A minibinder for a bacterial thioesterase, replacement by replacement

The starting design is a 78-residue minibinder that meets a bacterial thioesterase in two main places. Its first strand pairs with a target strand, and its third helix lies across the neighbouring surface. All structures and binding outcomes here come from computation, and none has been measured.

Target sequence: MNNYTIVRQEHLNHYGFLFGGAMLKWVDEFAWLVASRDFPGCPLVTVGMDRISFRQPVANGSILRFHILPEKQGATSIRYVVDVYADEPGGREEKEVFSTTVTFVHVDAQGHKQPLPRSGPLRSLDDSA

Starting binder: GFDVEFDPKEFGIDEELLKKFPRLKEIVEKIEKAAEEAEGFNVVDEKMYENVNEINELIIELEFELDEIDEKLGRASR

This is the structural model for those sequences.
Amino acid sequence: MNNYTIVRQEHLNHYGFLFGGAMLKWVDEFAWLVASRDFPGCPLVTVGMDRISFRQPVANGSILRFHILPEKQGATSIRYVVDVYADEPGGREEKEVFSTTVTFVHVDAQGHKQPLPRSGPLRSLDDSA
Amino acid sequence: GFDVEFDPKEFGIDEELLKKFPRLKEIVEKIEKAAEEAEGFNVVDEKMYENVNEINELIIELEFELDEIDEKLGRASR
């Protein structure tokens, strides 16, 4: 699944590059949207991001492509791989600028873990494959 | 938890380079310390974003320092 945004002036640090926190905010939001559609009716919270890798600085005006795929489903959790590519103004090809994994947990109204349905995006990629 | 991946070897930094350039070593140590702090966050909030911003800015500073070192050593840009 791909999601897109554009880097604007308000997203830049004092070096003139995208704030790392702005990147993580978009990663969290877009991965959550994908997860919410994969598990409708299941409230999800972010519990962590692993292998956060800032690969290259991101310039003003870059178009970012967030490539989001499910990686592993546990009993109450789902993990997605997120790769982010930037198409810079005046550039000829995309560059990979960021990568991470994002883990969500299904919770009830009190924040207690709840089972995730096996009918999610990995039903064809589960441990029986 | 939040695990920021930082490996100096991926930037072409070895022990000899760290010994030769104290400013480079200082930046590497700051990144490692800030990445360790990131592991202590349990939720996505503004404090976590500020910690991540610091790490990202230090990595940018690291890349500037490496470019400067490459000029001093007569190497090609990264």

The binder's Gly1, Asp3 and Glu5 make backbone hydrogen bonds along the target's Val47 to Ile52. Its helix runs from Met48 and Tyr49, beside target Leu24, past target Gly20 and Phe54, to Ile60 and Phe64, beside target Tyr15. Each round alters the running best, initially this design.

Q: Which binds more strongly, M48W+E57Y or the running best?

A: The running best is predicted to. Its Met48 touches target Leu24, and its Glu57 touches target Asn13 and Tyr15. With two bulky aromatics in their place, the binder cannot be positioned reliably, and neither replacement can be blamed alone.

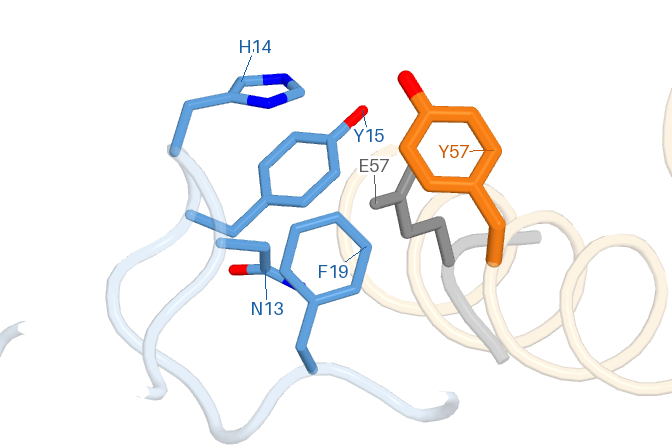
E57Y near target Asn13, His14, Tyr15 and Phe19, with the old side chain gray, the new one orange and target residues blue. In every panel, a dashed line is a polar contact in that particular model; the text counts only contacts that most of the models share.

Q: True or false: V4D+Y49I costs some binding.

A: True, and the predicted loss is large. Val4 in the binder's strand rests on target Ile52, while Tyr49 covers target Gly21, Leu24 and Lys25. The variant has no trustworthy placement, but a charge at a greasy contact and the missing ring could both contribute.

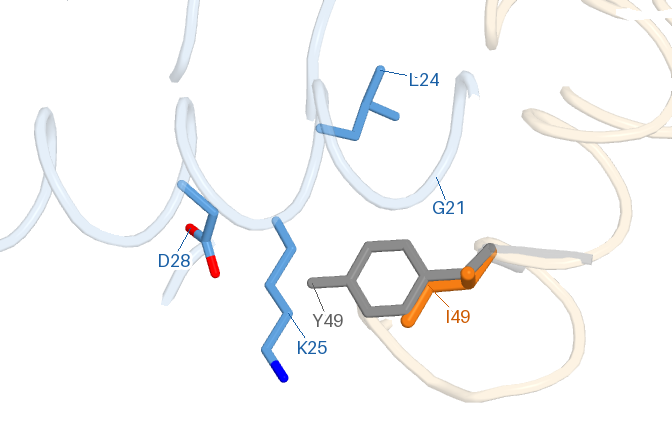
Y49I, overlaid on the earlier design's pose, with target Gly21, Leu24, Lys25 and Asp28.

Q: Does E63H bind worse than the running best?

A: No, it is predicted to bind far better, and it becomes the running best. Glu63, late in the binder's helix, only grazes target Arg55 and Pro57. Histidine hydrogen-bonds to that arginine's backbone and sits against the proline, so a compact polar ring seems to suit this loop. Binder Asn56 also gains a hydrogen bond to the backbone of target Leu18.

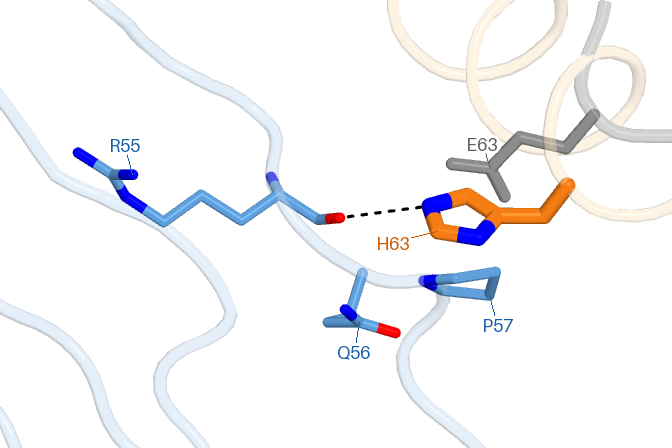
E63H with target Arg55, Gln56 and Pro57.

Q: Could you say whether N56V is a favourable change?

A: It is neutral in the prediction, and is not kept. Valine preserves the contacts with target Gly20 and Phe54 but cannot hydrogen-bond to Leu18, which suggests that bond is dispensable.

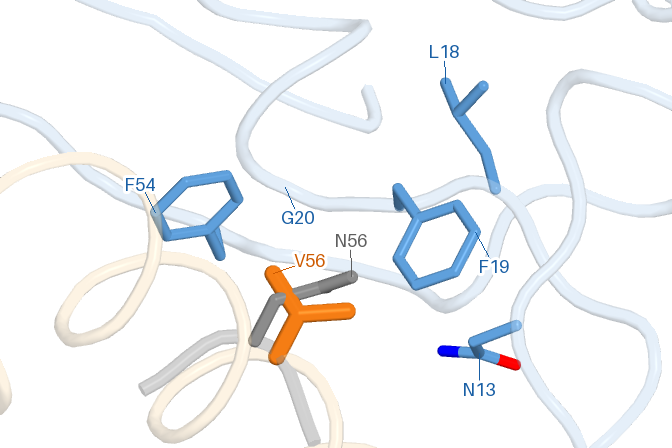
N56V with target Leu18, Gly20 and Phe54.

Q: In which direction does V52N move binding?

A: Sharply downward, as modelled. Binder Val52 sits among target Gly20, Leu24 and Phe54. The variant finds no reliable pose, perhaps because an amide is costly to bury on so nonpolar a patch.

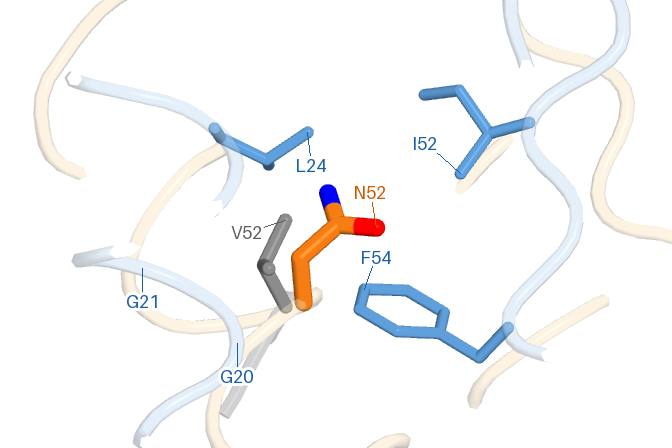
V52N with target Gly20, Leu24 and Phe54.

Q: N56F: good idea or bad idea?

A: Bad idea, as predicted binding drops. Phenylalanine gives up the bond to target Leu18 and adds contacts with target Phe19, Met23 and Phe98. Since valine loses that bond harmlessly, the ring's bulk is the likelier problem.

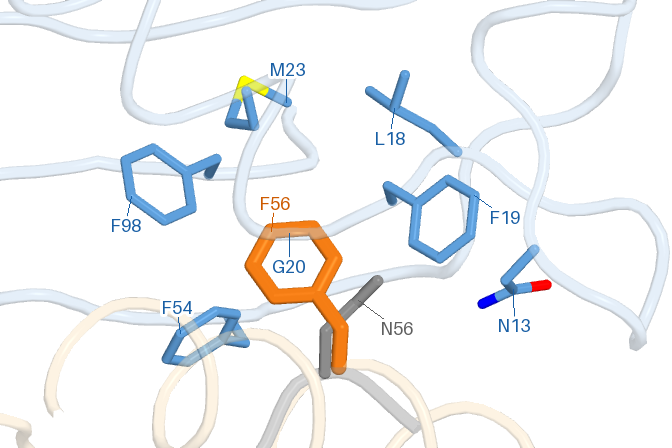
N56F with target Phe19, Gly20, Met23, Phe54 and Phe98.

Q: How does Y49Q rank against the running best?

A: The running best is predicted to bind far more strongly. Binder Tyr49 lies on target Gly21, whereas glutamine makes no lasting contact. Glycine leaves the backbone exposed, and a flat ring probably covers it better than a flexible polar chain.

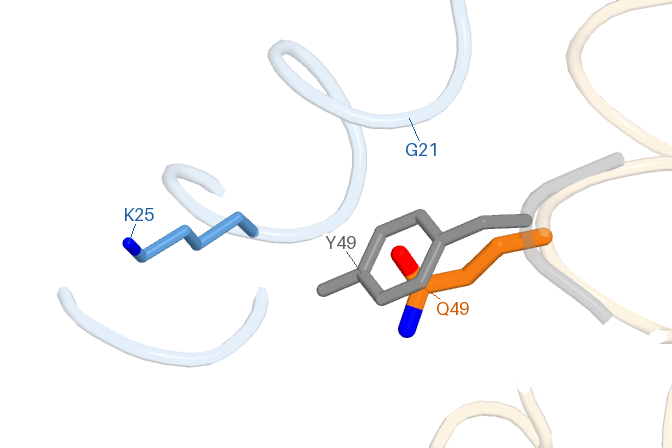
Y49Q with target Gly21 and Lys25.

Q: True or false: D3F costs some binding.

A: False, predicted binding is retained, though the replacement is not kept. Phenylalanine preserves the strand's backbone bonds and removes a negative charge beside target Asp50. Trading that repulsion for a nonpolar contact brings no evident benefit.

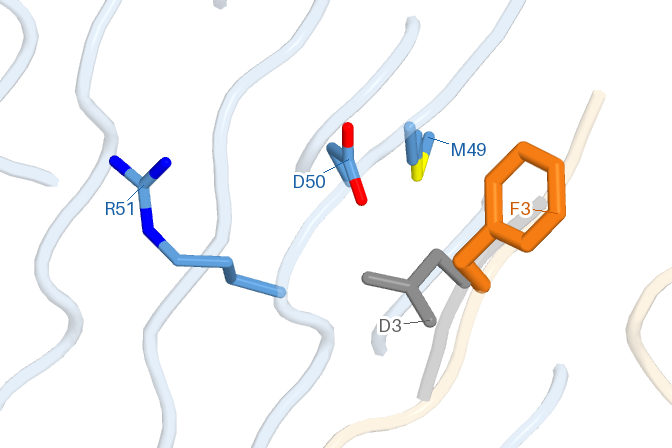
D3F with target Met49, Asp50 and Arg51.

Q: Is E57I worse at binding than the running best?

A: No, the two are computed to be comparable, and Glu57 stays. Isoleucine keeps the contact with target Tyr15 and adds Asn13 and His14, so the position does not appear to need an acid.

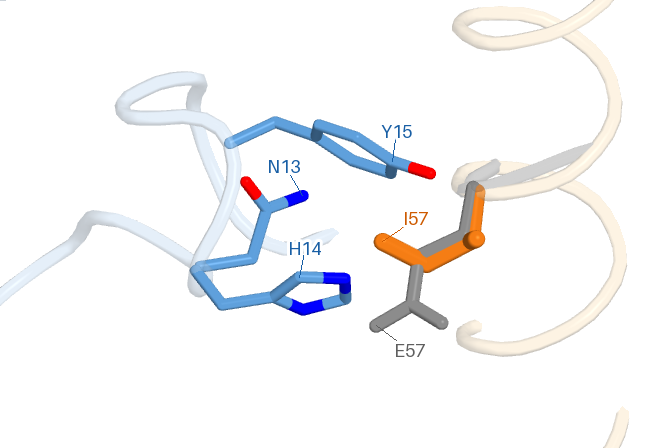
E57I with target Asn13, His14 and Tyr15.

Q: Would N56Y be a favourable change?

A: No, it is predicted to be unfavourable. Tyrosine exchanges the hydrogen bond to target Leu18 for bonds to the backbone of target Gln56 and Val58, and touches more of the surface. As with phenylalanine, the ring may be too large for the helix to settle well, and binder Ile59 does lose contact with target Phe54.

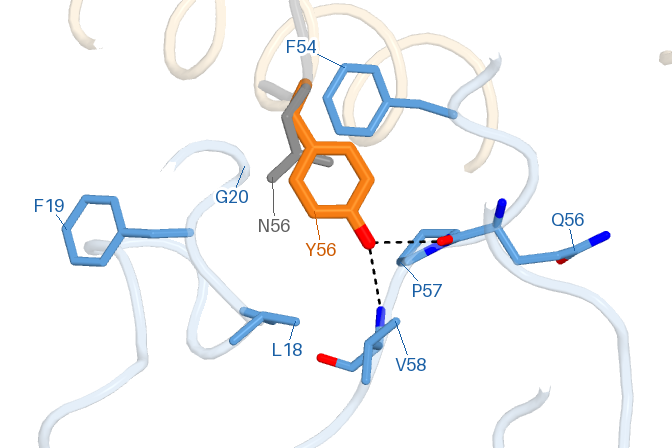
N56Y with target Leu18, Phe54, Gln56 and Val58.

Q: Which way does binding move with E5Q+E61Q?

A: Neither way in the model, and the pair is set aside. Binder position 5 still touches target Arg51 and pairs with the Ile52 backbone, and position 61 still hydrogen-bonds to target Tyr15. Neither interaction seems to rely on charge.

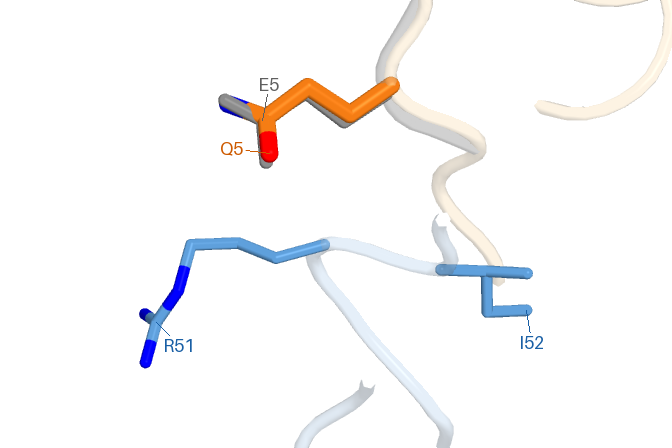
E5Q with target Arg51 and Ile52.

Q: V52G: good idea or bad idea?

A: Good idea: predicted affinity rises, and this becomes the running best. Glycine only brushes target Gly20, Leu24 and Phe54, where valine sat. However, binder Phe2 now reaches target Leu24 and Ile52, and binder Tyr49 also meets that leucine. Removing the side chain may let its neighbours settle closer.

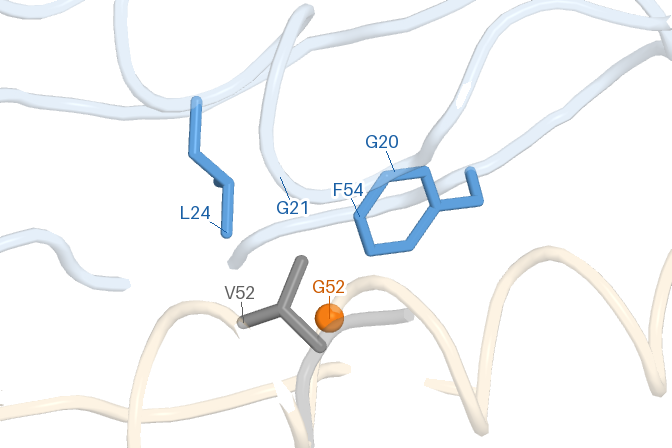
V52G with target Gly20, Gly21, Leu24 and Phe54.

Q: Which binds more strongly, E57K or the running best?

A: The running best, by prediction. Lysine rests on target Tyr15 just as glutamate does, so the contacts do not explain the loss. Because isoleucine was tolerated, the positive charge is a possible cause.

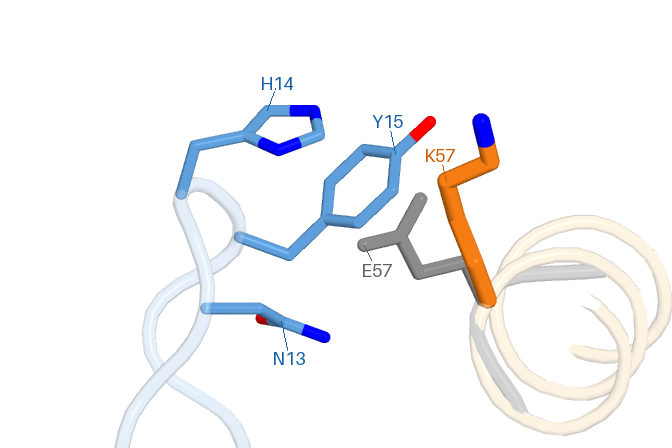
E57K with target Asn13, His14 and Tyr15.

Q: True or false: I60Q costs some binding.

A: True, modelled binding falls. Binder Ile60 nestles against the rings of target Tyr15, Phe17 and Pro57. Glutamine loses the tyrosine contact while hydrogen-bonding to target Asn13 and the Leu18 backbone. Those bonds apparently fail to repay the lost nonpolar packing.

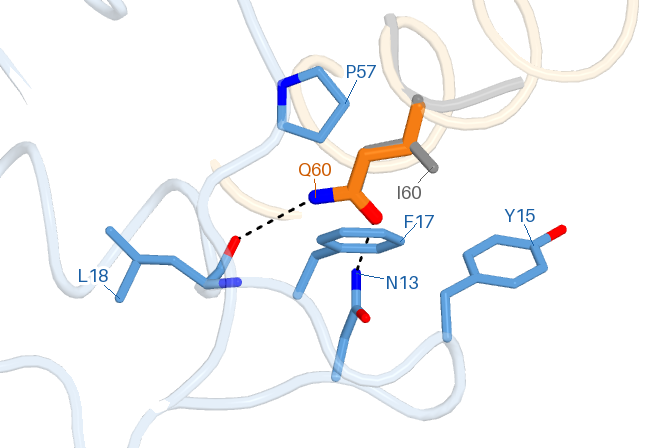
I60Q with target Asn13, Tyr15, Phe17, Leu18 and Pro57.

Q: Does H63D bind worse than the running best?

A: Yes, it is predicted to be far worse. Aspartate loses the bond to the backbone of target Arg55 and scarcely reaches Pro57. This echoes the original glutamate, suggesting that acids fit this loop poorly.

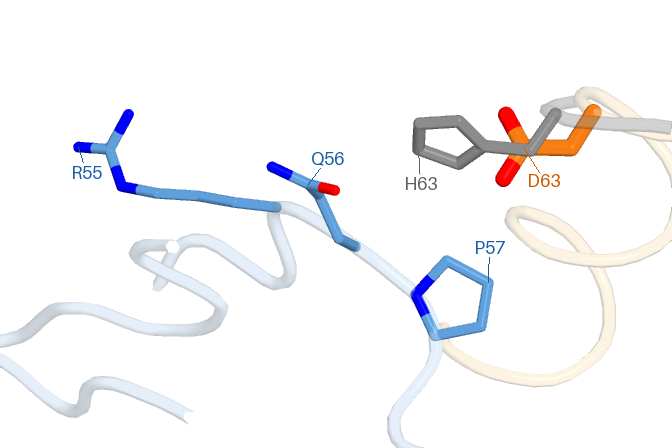
H63D with target Arg55, Gln56 and Pro57.

Q: Could you say whether G52Q+N56E is favourable?

A: It is strongly unfavourable in the prediction. Gln52 fills the space beside target Leu24 and Phe54, and Glu56 bonds to target Asn13 instead of Leu18. Binder His63 also loses its bond to target Arg55. Crowding and a buried charge are both plausible, but this round cannot separate them.

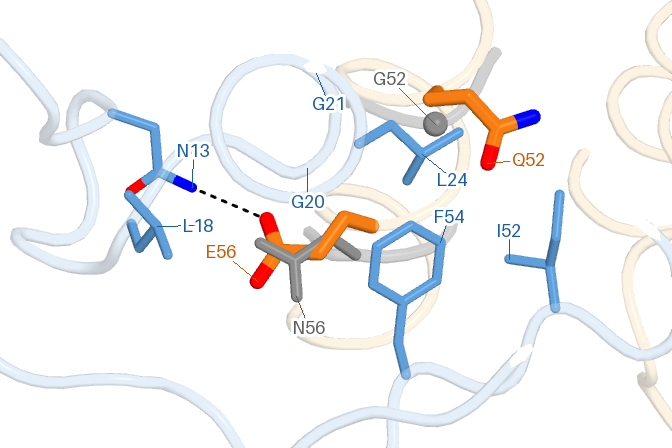
G52Q+N56E with target Asn13, Leu18, Gly20, Leu24 and Phe54.

Q: In which direction does E57Q+I60F move binding?

A: Steeply downward, as computed. Both positions keep their target partners, but binder Phe64 loses target Tyr15 and Phe17. The larger residue at 60 may displace it, although neither replacement is tried alone.

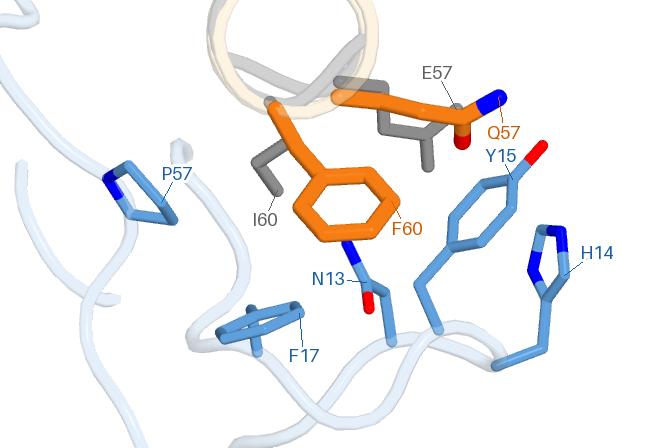
E57Q+I60F with target Tyr15, Phe17 and Pro57.

Q: D3S+M48F: good idea or bad idea?

A: Good idea: predicted affinity rises, and both are carried forward. Ser3 keeps the strand pairing, replaces a like-charge approach to target Asp50 with a hydrogen bond, and also bonds to the backbone of target Arg51. Met48 by now only skims target Leu24, whereas Phe48 fits against target Leu24, Met49 and Ile52. Either replacement, or both, could account for the gain.

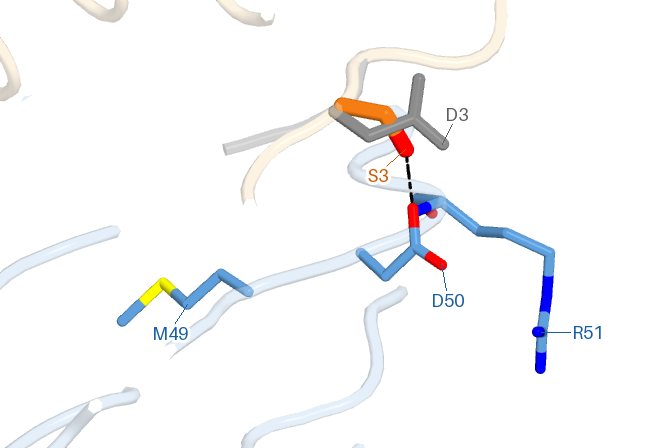
D3S with target Met49, Asp50 and Arg51.

The best design overall carries D3S+M48F+V52G+E63H. It is predicted to bind far better than the start, with a confidently modelled interface.

Final binder: GFSVEFDPKEFGIDEELLKKFPRLKEIVEKIEKAAEEAEGFNVVDEKFYENGNEINELIIELHFELDEIDEKLGRASR

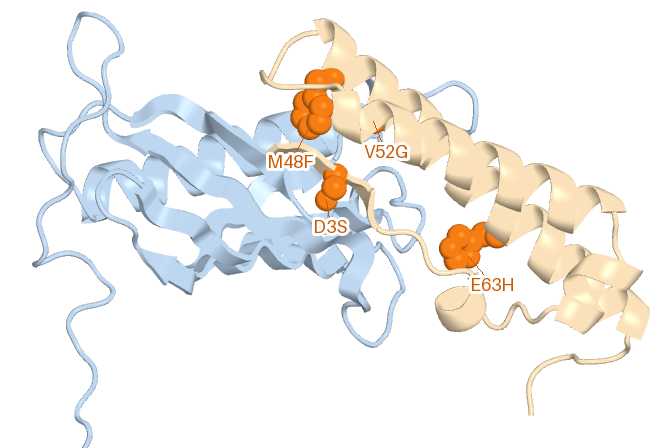
The whole final complex, with the target pale blue, the binder pale orange and the side chains that differ from the start as orange spheres.

The predictions favour a binder whose first five residues pair, backbone to backbone, with the target's Val47 to Ile52 strand. Side chains at binder positions 3 and 5 have some freedom. Serine at 3 does well together with phenylalanine at 48, which covers the nonpolar patch around target Leu24.

Along the binder's helix, they favour tyrosine at 49 over target Gly21, glycine at 52, and a compact residue such as asparagine or valine at 56. Asn53, never varied, hydrogen-bonds to the backbone of target Gly20 and Gly21. Further along, they favour isoleucine at 60 with Phe64 against target Tyr15 and Phe17, and histidine at 63 against target Arg55 and Pro57.

The predictions argue against glutamine at 49 or 60, an amide at 52, aromatics at 56, lysine at 57 and acids at 63. On this surface, a side chain of suitable size and polarity appears to count for more than one that simply touches more of the target.